Researcher: Which surface of the target does this nanobody cover?

Modeller: A largely hydrophobic patch of strands and loops, bordered by acidic helix residues, on arsenate reductase from Alphaproteobacteria. The structures and binding effects discussed here are all predictions, not measurements.

Researcher: The target sequence is: MSDADFPVVIYHNPNCGTSRNVLSMVRSVGYEPKVIEYLQAGWSHEQLRELAGEAGLTLSQLMREKGTPAEELGLLRDGVSEDQILDAMVAHPILVNRPLVVTPLGVKLCRPSEIVFELLERKPESFTKEDGEVVHLTAQP

The starting nanobody, our baseline, is: QLQLVESGGGLVQAGGSMRLSCAASRNTFNFILGWHRQAPGKQRELVAKIFFFVTDYADSVKGRFTISRDNTKNTVYLQMNSLKVEDTAVYYCAAEDIRRGADYWGQGTQVTVSS

Co-folded model of the target and the binder:
Amino acid sequence: MSDADFPVVIYHNPNCGTSRNVLSMVRSVGYEPKVIEYLQAGWSHEQLRELAGEAGLTLSQLMREKGTPAEELGLLRDGVSEDQILDAMVAHPILVNRPLVVTPLGVKLCRPSEIVFELLERKPESFTKEDGEVVHLTAQP
Amino acid sequence: QLQLVESGGGLVQAGGSMRLSCAASRNTFNFILGWHRQAPGKQRELVAKIFFFVTDYADSVKGRFTISRDNTKNTVYLQMNSLKVEDTAVYYCAAEDIRRGADYWGQGTQVTVSS
Repeated sequence: MSDADFPVVIYHNPNCGTSRNVLSMVRSVGYEPKVIEYLQAGWSHEQLRELAGEAGLTLSQLMREKGTPAEELGLLRDGVSEDQILDAMVAHPILVNRPLVVTPLGVKLCRPSEIVFELLERKPESFTKEDGEVVHLTAQP
Repeated sequence: QLQLVESGGGLVQAGGSMRLSCAASRNTFNFILGWHRQAPGKQRELVAKIFFFVTDYADSVKGRFTISRDNTKNTVYLQMNSLKVEDTAVYYCAAEDIRRGADYWGQGTQVTVSS
């Protein structure tokens, strides 16, 4: 009976406003997500390949530049391979942009946060973010 | 329209190891995958489940069994270590389509643990 859950997995950074808004949005419509703090848990090569592939992103597109060692590690140069980026992301989890969300509907990098509603079976008419921004989610006829 | 085929069962001595495989006929990324078992005279019970890389286990197998998946081969595995006579059962692969409320089951594979 309890096996009918709709799984929501969030790769979360609690210090990131976008990541916090996604968590709040998911809870606001009745889901209890599995929250993985990826800076502590880390990544495997297989996880990152699957996340990027299912999201339709290259690892270069999934990479966080600001606030990370991406430039110091040479990852922003032309000709850097996807494998080099992958190895760097496993060594330095902060290089992966956030939040990534996985549900039975797919994988998305939820930036902006309201993209998460594309991965859920429920959405509100609107949601007020931490900074007061109101997002309107109900499509008009 | 999803087919699941288990393999890898058989006879093993207590304390031994065995790896079960379940091949799916197509990609199952969107599904909750799992292993169930049914011992003689008992009801079928969940052994392990996996969604993406997030796993969950029955208490009776925690620390001994590991569920994993290889999405490139459409295959889910159950690595069973430190096997006990109580683990003797028919093991079933399952895939749950949450969106449709539909479950898919394999034919089962016998695991027999002898003392």

Numbering runs sequentially along each chain, without an antibody scheme. What does F29H do in the binder's CDR1?

Modeller: F29 rests against target E54, V102 and V107. The edit is predicted to impair binding, so the baseline stays. Histidine hydrogen-bonds to E54 but leaves both valines, and that bond probably cannot repay the lost hydrophobic contact.

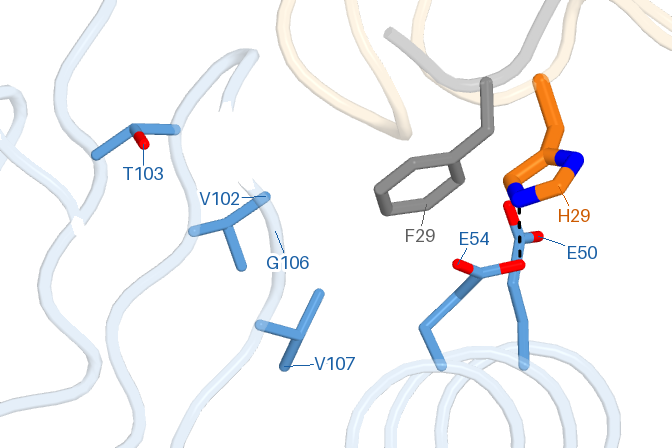
F29H near target E54, V102 and V107, with the old side chain gray, the new one orange and target residues blue. In every panel, a dashed line is a polar contact in that particular model; the text goes by what most predictions agree on, which may be fewer bonds.

Researcher: What about N30G, next door?

Modeller: N30 touches target P104 and hydrogen-bonds to its backbone. This candidate is predicted to bind far better and becomes the baseline. Glycine only grazes P104, which binder R99 now reaches. Perhaps accommodating a polar side chain here cost more than its hydrogen bond returned.

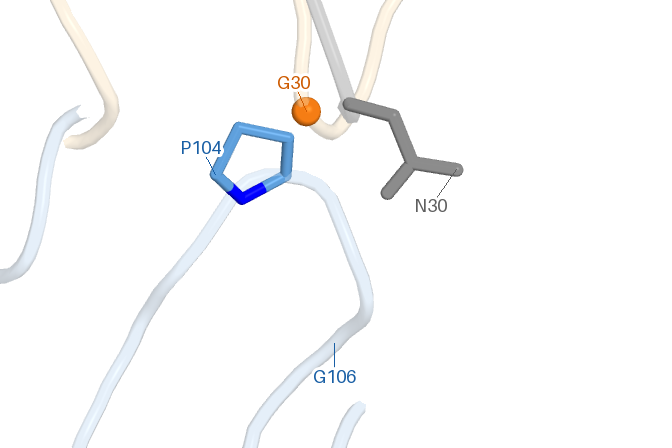
N30G beside target P104 and G106.

Researcher: And F29G on that baseline?

Modeller: F29 now lies against target E54, G106 and V107. Predicted affinity is far lower, so phenylalanine stays. Glycine makes no lasting contact, although binder F52 picks up E54 and V107. Together with histidine, this suggests the position favors a large nonpolar side chain.

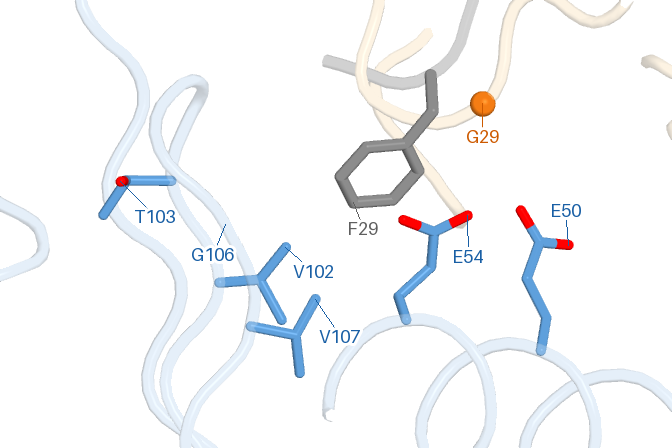
F29G near target E54, G106 and V107.

Researcher: How does F51Y fare in CDR2?

Modeller: F51 sits among target P7, V9, V102, T103 and P104. The edit is predicted to be very damaging and is dropped. Tyrosine adds target M1 and a hydrogen bond to the T103 backbone, but loses P104. Its hydroxyl may displace the ring within this mostly nonpolar site.

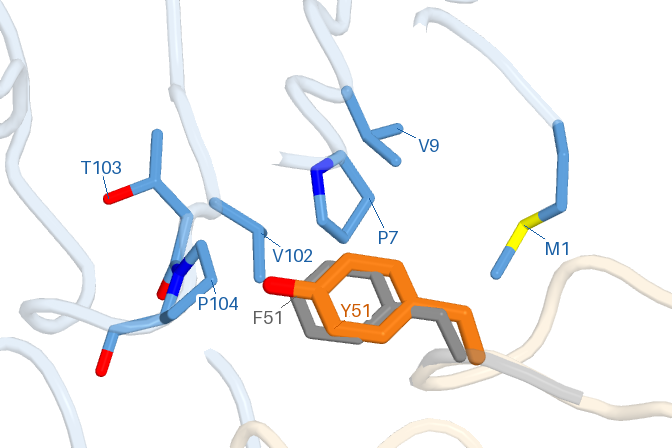
F51Y among target M1, P7, V9, V102, T103 and P104.

Researcher: What happens with I32Y+F52V?

Modeller: I32 touches target P7, while F52 meets target Y11, E50, L51 and V102. The pair is predicted to bind worse and is not kept. Tyrosine still touches P7, but valine retains only V102. Shrinking F52 is a plausible cause, though neither edit is isolated.

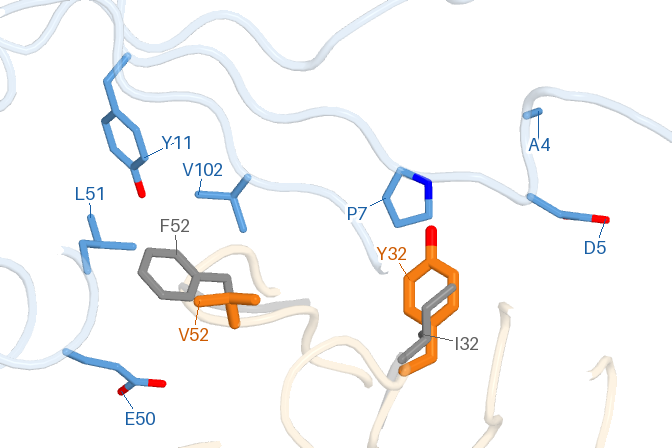
I32Y+F52V near target P7, Y11, E50, L51 and V102.

Researcher: And R99H in CDR3?

Modeller: R99 leans on target P104 and L105. The edit is predicted to be tolerated, with binding about unchanged, so the baseline keeps arginine. Histidine holds L105 and exchanges the P104 contact for a hydrogen bond to target E121, possibly an even trade.

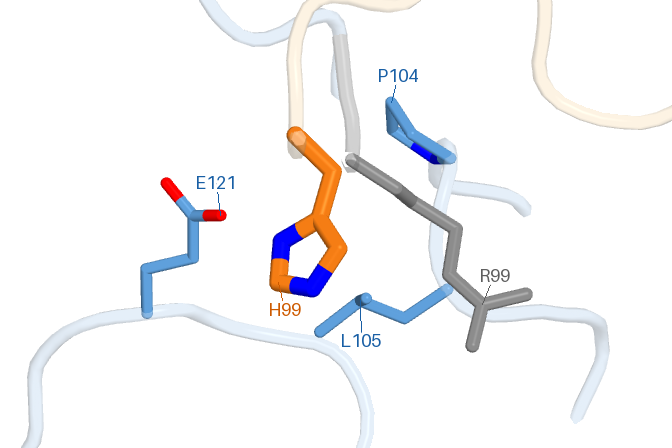
R99H beside target P104, L105 and E121.

Researcher: What does E96D+I98K do?

Modeller: E96 only brushes target A4, and I98 contacts target F6, P7 and P104. The pair is predicted to improve binding and is carried forward. D96 has no stable contact, while K98 hydrogen-bonds to the A4 backbone and touches target D5 and P104. Lysine plausibly suits this acidic stretch while still offering a hydrocarbon stem, but the two edits' contributions cannot be separated.

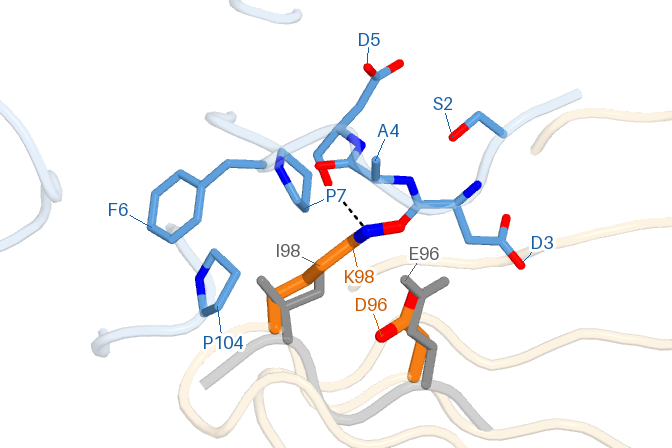
E96D+I98K near target A4, D5, F6, P7 and P104.

Researcher: How about G30L+L33M?

Modeller: G30 scarcely reaches target P104, and L33 has no persistent target contact. Predicted affinity is higher, making this the baseline. L30 meets target G106, while M33 stays off the interface. The nanobody shifts, bringing its I32 onto P104 and its K49 into a hydrogen bond with the backbone of target A4, while its F29 leaves G106 and V107. New leucine packing or an internal adjustment around methionine could be responsible.

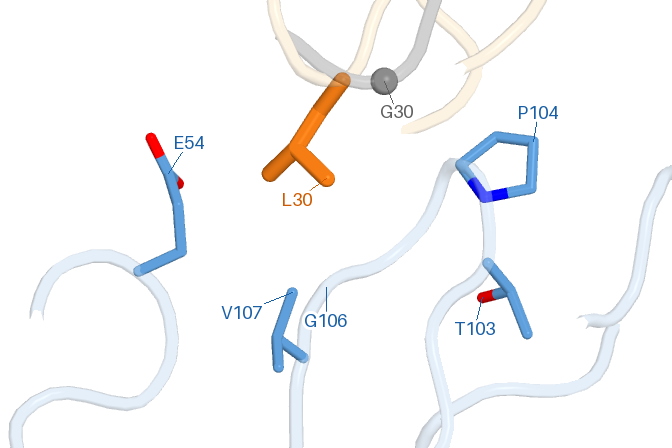
G30L near target P104, G106 and V107.

Researcher: What if that leucine becomes threonine, L30T?

Modeller: L30 rests on target G106. This candidate is predicted to bind far worse, so leucine stays. Threonine only skims target E54, T103, P104 and G106. Since glycine also outperforms asparagine here, polarity seems a likelier problem than size alone.

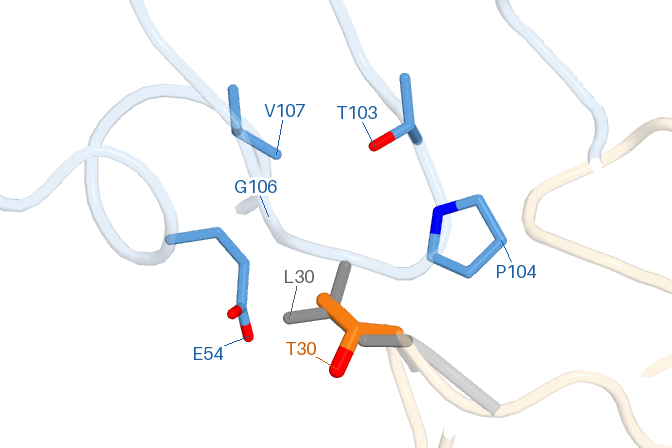
L30T among target E54, T103, P104 and G106.

Researcher: And I32P?

Modeller: I32 now contacts target P104. The edit is predicted to impair binding severely and is set aside. Proline touches target P7 and P104, but binder K49 loses its hold on target A4. Proline restricts the backbone and lacks an amide hydrogen, so it may distort the binder locally.

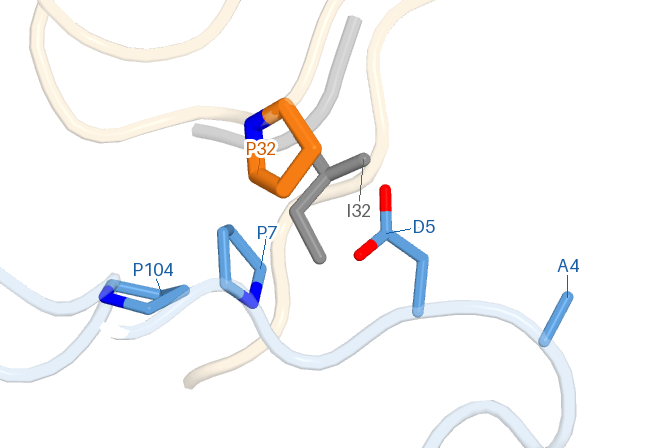
I32P near target A4, P7 and P104.

Researcher: What comes of L30T+R99L?

Modeller: L30 touches target G106, and R99 touches target L105. Predicted affinity is much lower, and the baseline stands. T30 meets target P104 and L99 keeps L105, while binder K49 loses its salt bridge to target D5. L30T alone carries a large predicted penalty, so this says little about R99L.

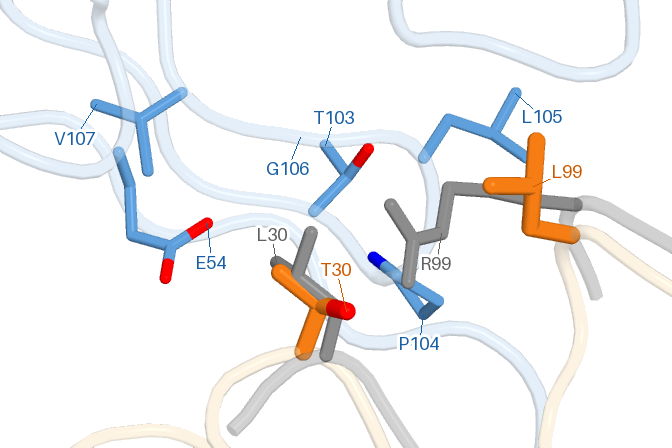
L30T+R99L beside target P104, L105 and G106.

Researcher: What about D56G in CDR2?

Modeller: D56 lies against target A4. The edit is predicted to be damaging, so aspartate remains. Glycine gives up that contact, and the hydrogen bond from binder K49 to A4 also disappears. Aspartate may help position that lysine.

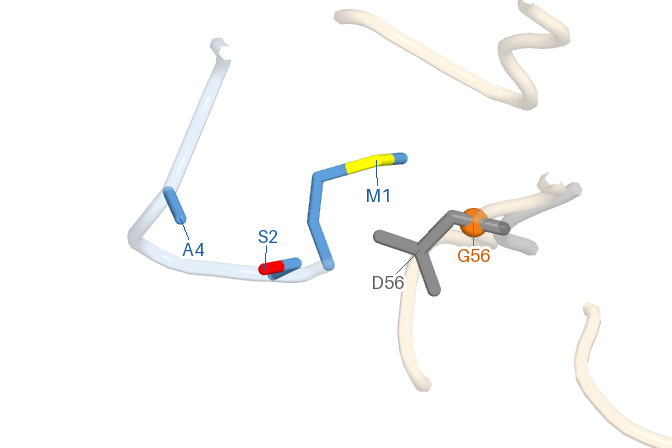
D56G near target M1, S2 and A4.

Researcher: How does F52L+K98P fare?

Modeller: F52 contacts target V9, Y11, L51 and V102, and K98 contacts target F6 and P104. The candidate is predicted to bind much worse and is dropped. Leucine loses Y11 and L51, while proline loses F6. Reduced packing, a stiffer CDR3 or the missing charge could each contribute.

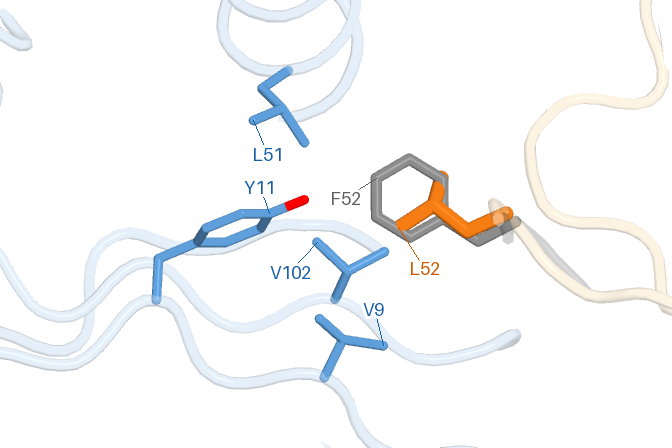
F52L among target V9, Y11, L51 and V102.

Researcher: And F51M+K98R?

Modeller: F51 nestles against target P7, V102, T103 and P104, with K98 on target F6 and P104. The pair is predicted to be strongly damaging, so neither is kept. Methionine loses V102. Arginine retains lysine's contacts, adding a hydrogen bond to the backbone of target D5 and a salt bridge to target E121. Losing the ring may outweigh those gains, though the pairing leaves that uncertain.

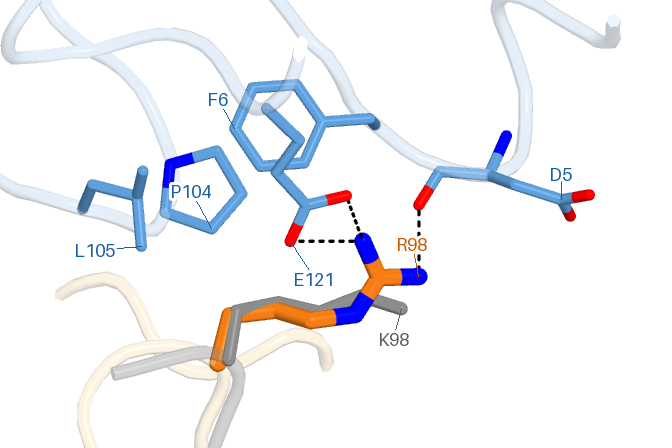
K98R near target D5, F6, P104 and E121.

Researcher: What does F51L do alone?

Modeller: It replaces the same ring against target P7, V102, T103 and P104. Predicted affinity is far lower, and F51 stays. Leucine also misses V102, while binder F52 and F53 both lose target V9. Phenylalanine probably fills this site in a way that also seats its neighbors.

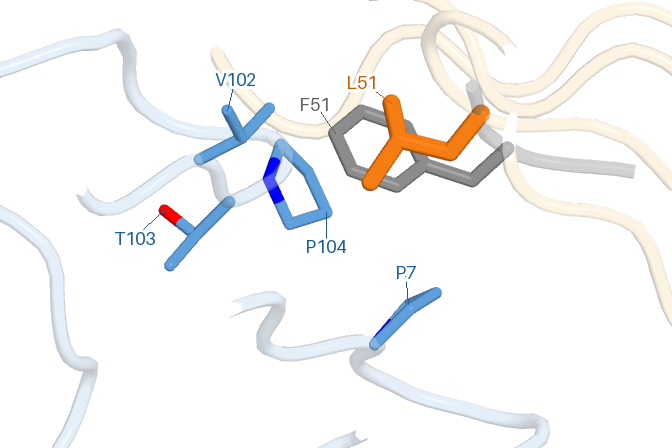
F51L among target P7, V102, T103 and P104.

Researcher: Which design is best overall?

Modeller: The one carrying N30L+L33M+E96D+I98K. It is predicted to bind far better than the start, with a confidently modelled interface.

Its sequence is: QLQLVESGGGLVQAGGSMRLSCAASRNTFLFIMGWHRQAPGKQRELVAKIFFFVTDYADSVKGRFTISRDNTKNTVYLQMNSLKVEDTAVYYCAADDKRRGADYWGQGTQVTVSS

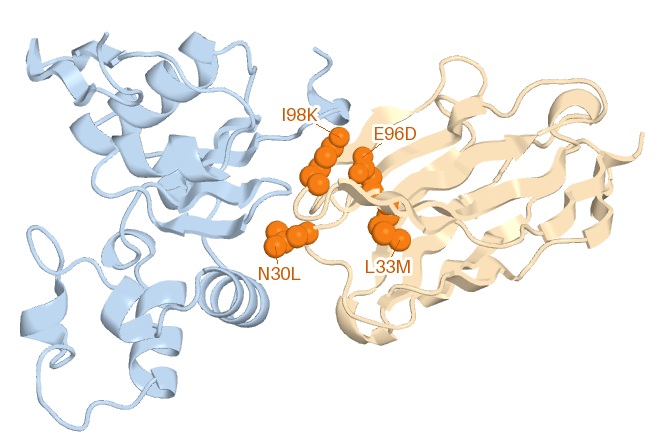
The final complex, with the target pale blue, the binder pale orange and the side chains of N30L+L33M+E96D+I98K as orange spheres.

Researcher: What does this target want from a binder?

Modeller: The predictions favor an aromatic core: F51 against target P7 and V102 through P104, and F52 against target V9, Y11, L51 and V102, although F52 changes only in paired edits. Binder F53 covers target V9, K34 and I36 but is untested. In CDR1, they favor phenylalanine at 29 and nonpolar L30 and I32.

Around that core, they favor K49, D56 and K98 beside the target's N-terminal stretch, with K98 supported only alongside D96. Binder position 99 accepts arginine or histidine against target L105. They disfavor asparagine or threonine at 30, proline at 32, glycine at 56, and the tested replacements for F29 and F51, even those that add a hydrogen bond.